Interface edits in a minibinder against a bacterial dinitrogenase iron-molybdenum cofactor biosynthesis domain-containing protein

Target sequence: MKIAIPSVLPGGLEAQVGAHFGHCDCYTLVDVEDGAVVKSEVIPSCAHEHGGCLAPVNYLADRGVTVLLAGGMGMRPLMGFLQEGVDVYYAAGIETVEKAVAAHIAGELPRFSPNHSCGGGHH

Starting sequence of the 85-residue binder: SEEERLEREFERMLREHKKESKRLLKEYERRAKSKEQLRKFERAKRANEVTVRFLEEVPLSPRDRIEILKRQTDALQEQFEEIAR

Folding the sequences together gives this model.
């Protein structure tokens, strides 16, 4: 299983999770086997002006990503991820990549919803 | 009410999609011979599984769920037609 996490530079397991999948410095890609991290790498973010909100969808899917952990996304890119077989989970409020990945492995993250937290704000 | 009608419509459409997608994916698997075709098959199968689980778990209006389901049904049909020639 290959997980993508929008990240703040320099990326990697200890990096901050980026707030939005399309406006991040880089992605951390994490390979998980049998509930354990076996590999990680950092890739640059893709320029979204070459495909609008769907450019990151194709970029990540072509690299074998099957799971995305994200804090913000609109309906159109979400449907793009679903159509490429990328499962999207909600990771808002999680500080680091490794904590987000651990939470996902533990089954603690809900599936992303475009209405999730949008109207609720912070509390 | 209209919401109850749309909910029943979505449930009917989801049942039909599950039956049709199972049939299409079985035939897609049967036709996939090359390494590239098998990779495309696995992606199509996963996209269907992810989308169906999303529609079952995420609280959306029945109108939005119907739209997402229609797009997935159309996408799977198109992917199948590409391999079926």
């Amino acid at each position: 299983m290959k997980i993508a996490i929008p990240s703040v530079l320099p990326g990697g397991l200890e990096a901050q999770v980026g707030a939005h999948f399309g406006h991040c410095d880089c992605y951390t890609l994490v390979d998980v086997e049998d509930g354990a991290v076996v590999k990680s790498e950092v890739i640059p973010s893709c320029a979204h002006e070459h495909g609008g909100c769907l450019a990151p969808v194709n970029y990540l899917a072509d690299r074998g990503v099957t799971v995305l952990l994200a804090g913000g996304m609109g309906m159109r890119p979400l449907m793009g991820f679903l159509q490429e077989g990328v499962d999207v989970y909600y990771a808002a409020g999680i500080e680091t990549v490794e904590k987000a990945v651990a939470a996902h492995i533990a089954g603690e993250l809900p599936r992303f919803s475009p209405n999730h937290s949008c109207g609720g704000g912070h509390h | 009410s209209e919401e109850e009608r749309l909910e029943r419509e979505f449930e009917r459409m989801l049942r039909e999609h599950k039956k049709e997608s199972k049939r299409l994916l079985k035939e897609y698997e049967r036709r996939a011979k090359s390494k590239e075709q098998l990779r495309k098959f696995e992606r199509a199968k996963r996209a269907n599984e992810v989308t169906v689980r999303f529609l079952e778990e995420v609280p959306l209006s029945p109108r939005d769920r119907i739209e997402i389901l229609k797009r997935q049904t159309d996408a799977l049909q198109e992917q199948f037609e590409e391999i079926a020639r």

The site on this cofactor biosynthesis protein comprised a helix bearing Leu78, Met79, Leu82, Gln83 and Glu84, a neighbouring patch formed by Thr66, Gly85 and Asp87, and a loop running through Arg111 to Pro114. The starting binder met it with its second and third helices and the loop between them. Each variant was made from the best design so far, termed the parent, and compared with it. All structures and outcomes were computed rather than measured, and real binding may differ.

The model indicated that I68W greatly weakened the interface with the target. In the parent, Ile68 on the binder's third helix lay against target Met79, whereas the variant could not be placed reliably. Tryptophan is also hydrophobic, but its rigid double ring may have been too large for this space.

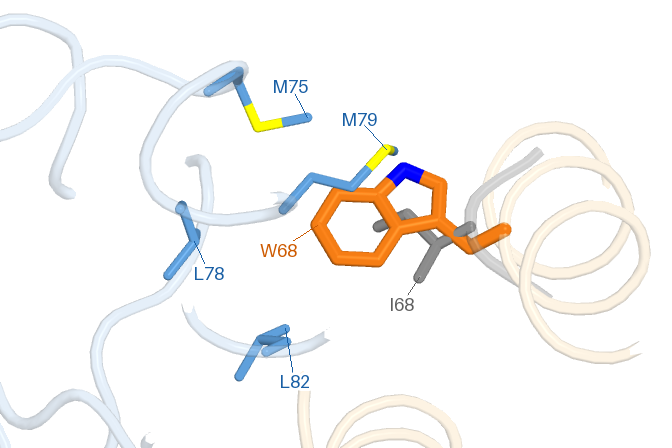
I68W beside target Met75, Leu78, Met79 and Leu82, with the old side chain in gray, the new one in orange and target residues in blue. In every panel, a dashed line is a polar contact in that particular model; the description keeps to bonds found in a majority of the models.

Predicted binding was next examined for R46Q/V58F, and the result was a large loss relative to the parent. Binder Arg46 had hydrogen-bonded to the backbone of target Thr66 and Gly85, while Val58 in the binder loop had rested against target Arg111 and Ser113. No dependable complex emerged. The shorter reach of glutamine or the bulk of phenylalanine could have been responsible.

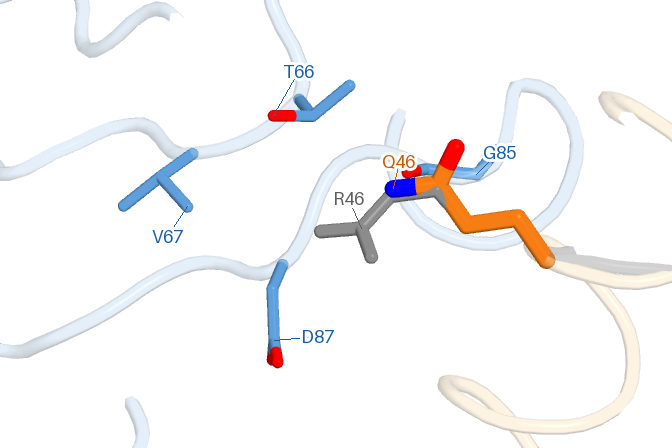
R46Q, superimposed on the parent's pose, with target Thr66, Val67, Gly85 and Asp87.

The A47T/F54D variant was expected to bind far less avidly than the parent. On the binder's second helix, Ala47 had contacted target Gln83, and Phe54 had covered target Leu78 and Leu82. The variant's position on the target was uncertain. Burying a carboxylate against leucines is usually costly, although the branched threonine may also have contributed.

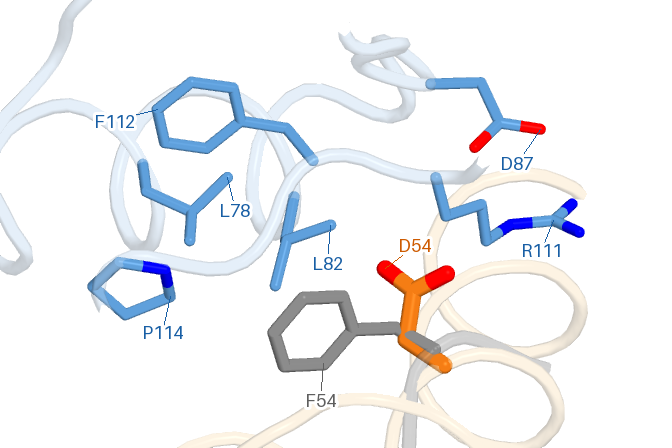
F54D, superimposed on the parent's pose, with target Leu78, Leu82, Arg111 and Phe112.

In this binder, R46H/F54M sharply reduced predicted binding. The model found no trustworthy arrangement of the two chains. Histidine may have fallen short of the target backbone that binder Arg46 reached, and flexible methionine may have covered the target leucines less well than a ring, but the two effects could not be separated.

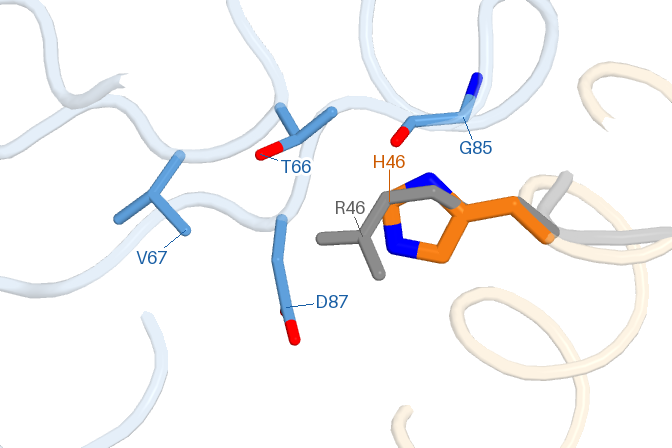
R46H, superimposed on the parent's pose, with target Thr66, Gly85 and Asp87.

According to the model, F54Y/A75S strengthened the interface, and this variant became the parent. Binder Tyr54 kept the contacts with target Leu78 and Leu82, added one with Arg111, and hydrogen-bonded to the backbone of Phe112. Binder Ser75, like the alanine before it, only grazed target Gln83. Elsewhere, binder Asp64 met target Met75, and binder Val50 drew away from target Leu82. Tyrosine plausibly suited a spot where hydrophobic side chains border accessible backbone, although neither edit was tested alone.

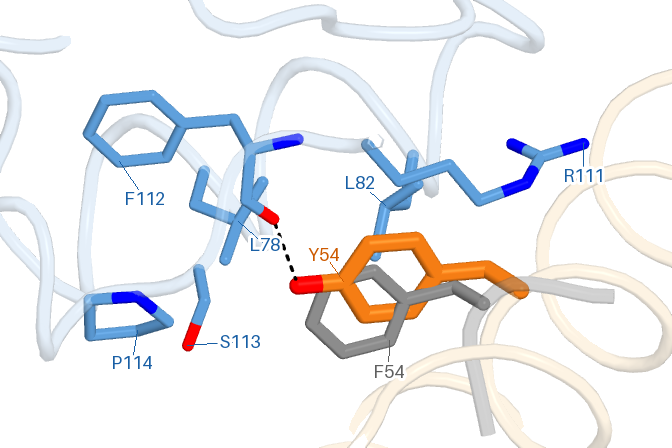
F54Y with target Leu78, Leu82, Arg111 and Phe112.

For S75I, the computed result was approximate parity with the parent, so serine was retained. Binder Ile75 made fuller contact with target Gln83. Binder Val50, Val58 and Leu60 gained contacts with target Leu82, Arg111 and Ser113, respectively, while binder Asp64 lost target Met75. The added packing brought no evident net benefit.

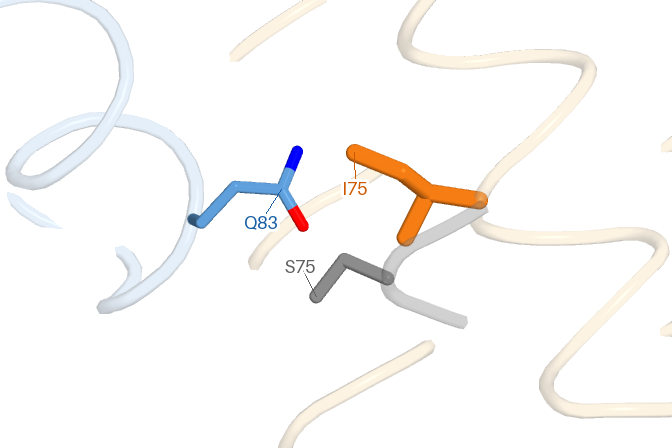
S75I with target Gln83.

The E57M/D64Y variant was predicted to bind less avidly than the parent. Binder Met57 still lay against target Arg111 but could not form the salt bridge that glutamate had made. Binder Tyr64 contacted target Met75, as aspartate had. New contacts from binder Val50 to target Leu82, and from binder Arg53 and Val58 to target Arg111, did not compensate. The missing charge pair was a likely cause, though a cost from the tyrosine could not be excluded.

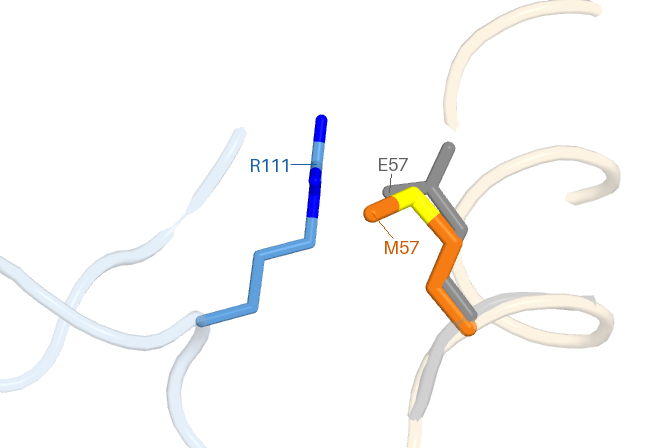
E57M with target Arg111.

Introducing V50R/Y54R greatly reduced modelled binding. Binder Val50 had sat against target Gly85 and Asp87, and binder Tyr54 had spanned the target's leucines and its Arg111 loop. The variant had no reliable binding mode. Arginine at binder position 54 would bring positive charge close to both the leucines and Arg111, and at position 50 it may have been too long.

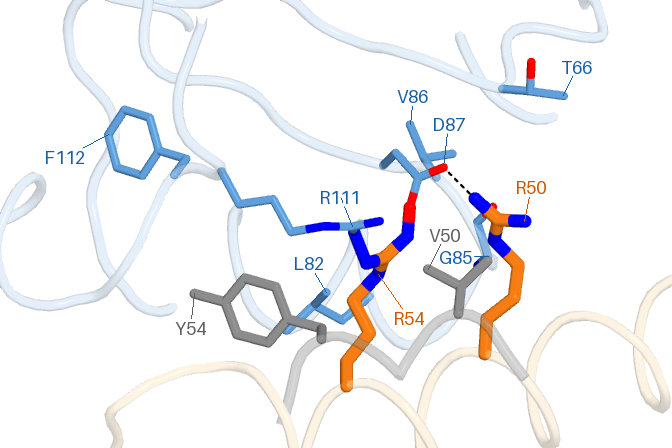
V50R and Y54R with target Leu82, Gly85, Asp87, Arg111 and Phe112.

The model indicated that T51L weakened the interface. Thr51 on the binder's second helix had hydrogen-bonded to the backbone of target Leu82. Leucine replaced that bond with nonpolar contacts to target Met79 and Leu82, and binder Arg46 lost its packing against target Gly85. This single edit suggested that a well-placed hydroxyl was worth more here than extra hydrophobic surface.

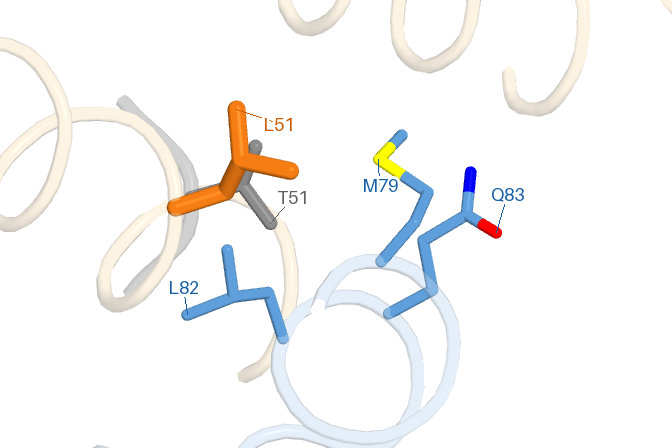
T51L with target Met79, Leu82 and Gln83.

When predicted binding was examined for V58Y, the result was a large loss relative to the parent. Binder Val58 had contacted target Ser113, and with tyrosine the complex could not be modelled with confidence. Together with R46Q/V58F, this suggested that an aromatic ring fitted poorly where the binder loop met the target loop.

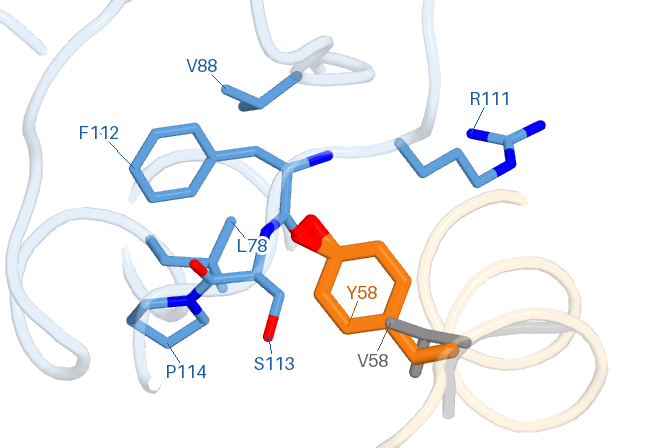
V58Y with target Arg111, Phe112, Ser113 and Pro114.

The L60I/I68K variant was expected to bind much less avidly than the parent. Leu60 in the binder loop had touched target Pro114, and binder Ile68 had nestled against target Met75 and Met79. No credible placement was obtained. A charged lysine would be a poor partner for the methionines, although this variant did not distinguish the two edits.

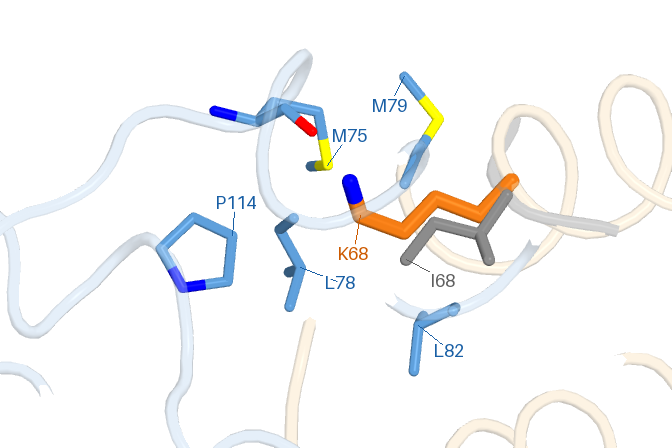
I68K, superimposed on the parent's pose, with target Met75, Leu78, Met79 and Leu82.

In this binder, V50K strongly reduced predicted binding. Binder Lys50 kept valine's contacts with target Gly85 and Asp87, and added a hydrogen bond to the Gly85 backbone and a salt bridge to Asp87. Binder Val58 also gained target Arg111. However, binder Arg46, Tyr54 and Glu57 lost packing against target Gly85, Leu78 and Arg111, respectively. The contacts did not readily explain so large a loss, but disturbed neighbours and the cost of stripping water from lysine may have outweighed the new bonds.

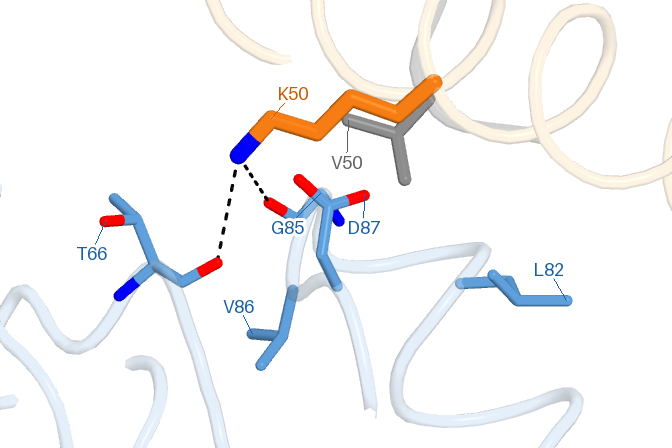
V50K with target Thr66, Leu82, Gly85 and Asp87.

In the model, R43H left the interface about as strong as before, and the parent was kept. Arg43 on the binder's second helix had formed salt bridges with target Asp62 and Glu84. Histidine instead lay against Glu84 and hydrogen-bonded to it, which suggested that this acidic patch could accept a hydrogen-bonding partner in place of a full positive charge.

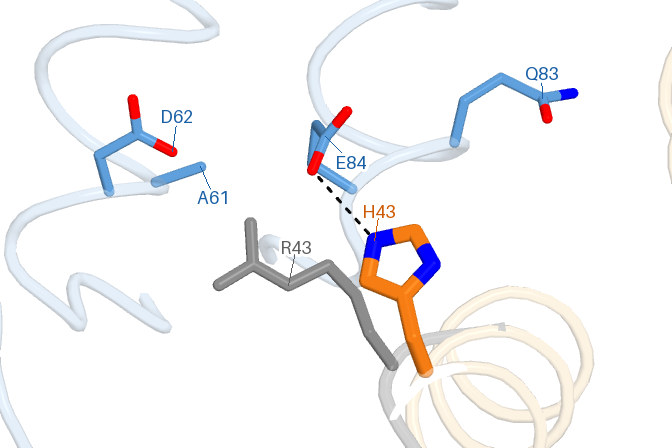
R43H with target Ala61, Asp62, Gln83 and Glu84.

For A47K/V58F, computed binding showed a large loss relative to the parent. The binder's small Ala47 and Val58 had contacted target Gln83 and Ser113, respectively, and the variant could not be positioned with any certainty. The outcome matched the earlier aromatic edits at binder position 58, so the effect of the lysine remained unknown.

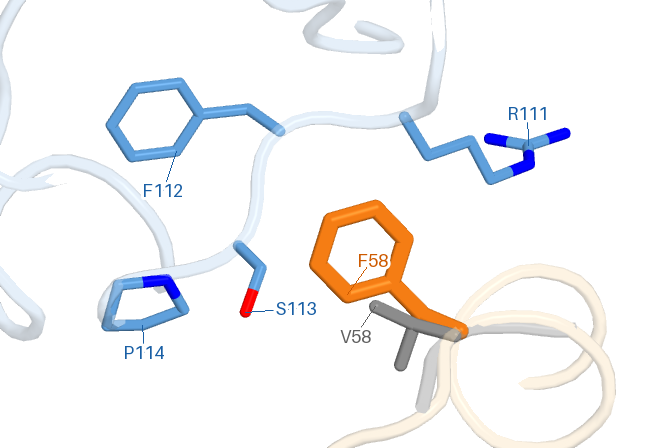
V58F, superimposed on the parent's pose, with target Arg111, Phe112, Ser113 and Pro114.

The A47G/L60I variant was predicted to bind more avidly than the parent, and both edits were carried forward. In place of alanine's contact with target Gln83, binder Gly47 only skimmed the target from Leu82 to Gly85. Binder Ile60 exchanged leucine's contact with target Pro114 for glancing ones with Ser113, Pro114 and Ser117. The added contacts lay elsewhere: binder Arg43 settled against target Ala61 and Glu84, and binder Val50 regained target Leu82, although binder Glu57 lost packing against target Arg111. Removing a methyl group may have let the second helix sit closer, but neither edit was isolated. The tolerance of Ile60 here pointed to lysine as the likelier problem in L60I/I68K.

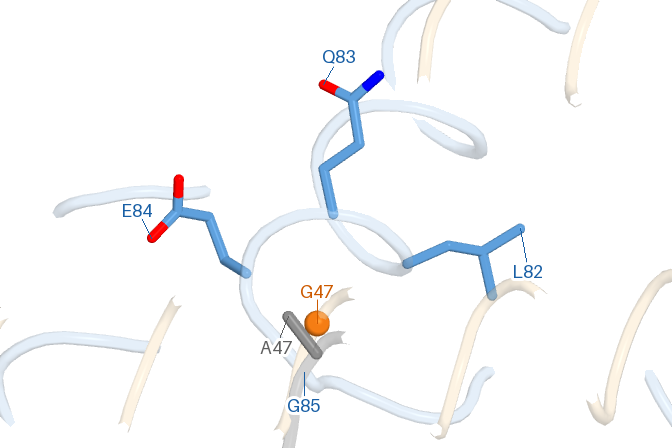
A47G with target Leu82, Gln83, Glu84 and Gly85.

In this binder, R71G boosted predicted binding and was retained. Arg71 on the binder's third helix had leaned on target Met79, whereas Gly71 hydrogen-bonded through its backbone to target Gln83. Binder Asp64 also gained contact with target Pro114. Glycine usually destabilizes a helix, but removing the long side chain may have allowed a closer approach that outweighed this cost.

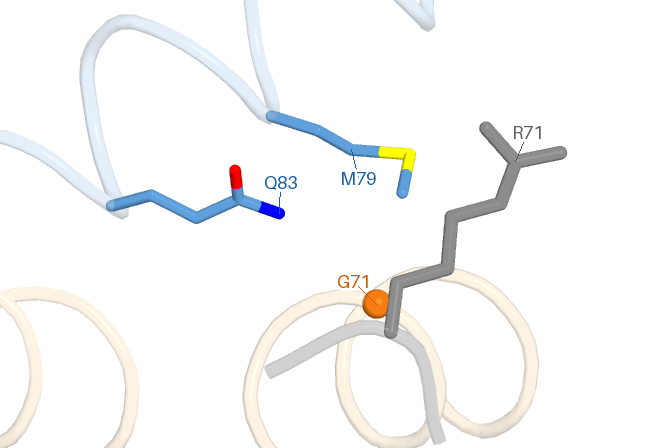
R71G with target Met79 and Gln83.

This last variant was the best design overall. It carried A47G/F54Y/L60I/R71G/A75S, had a confidently modelled interface, and was predicted to bind far better than the starting design.

Final binder sequence: SEEERLEREFERMLREHKKESKRLLKEYERRAKSKEQLRKFERAKRGNEVTVRYLEEVPISPRDRIEILKGQTDSLQEQFEEIAR

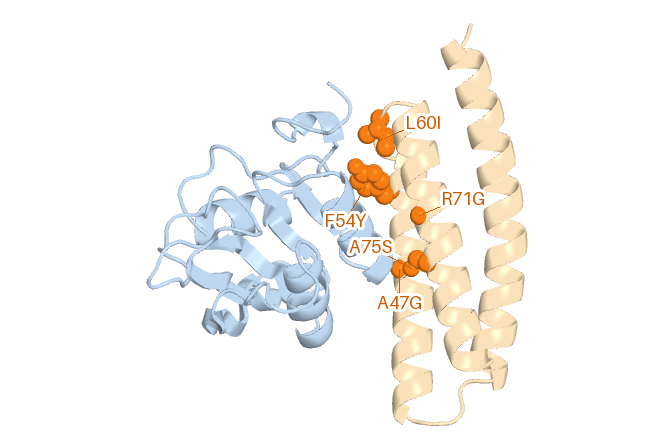
The whole final complex, with the target in pale blue, the binder in pale orange and the side chains that differ from the start as orange spheres.

Overall, the predictions favored a binder that combined close hydrophobic packing with hydrogen bonds to the target backbone. On the binder's second helix, this meant tyrosine at 54 to cover target Leu82 and bond to Phe112, threonine at 51 to bond to Leu82, and a compact valine at 50 against Leu82, Gly85 and Asp87. Binder Arg46 also reached the target backbone at Gly85, though it was only replaced alongside other edits. On the third helix, an aliphatic isoleucine at 68 suited target Met75 and Met79. Around this core, the favored designs kept glutamate at 57 opposite target Arg111, while either arginine or histidine served at 43 near target Glu84.

The predictions also favored little bulk facing target Gln83, with glycine at binder position 71 and, less certainly, at 47, whereas position 75 accepted serine or isoleucine. They disfavored aromatic rings at binder position 58, tryptophan at 68, leucine at 51 and lysine at 50, even with its new salt bridge. On the evidence of paired edits only, they also disfavored arginine at 50, charged residues at 54 and lysine at 68.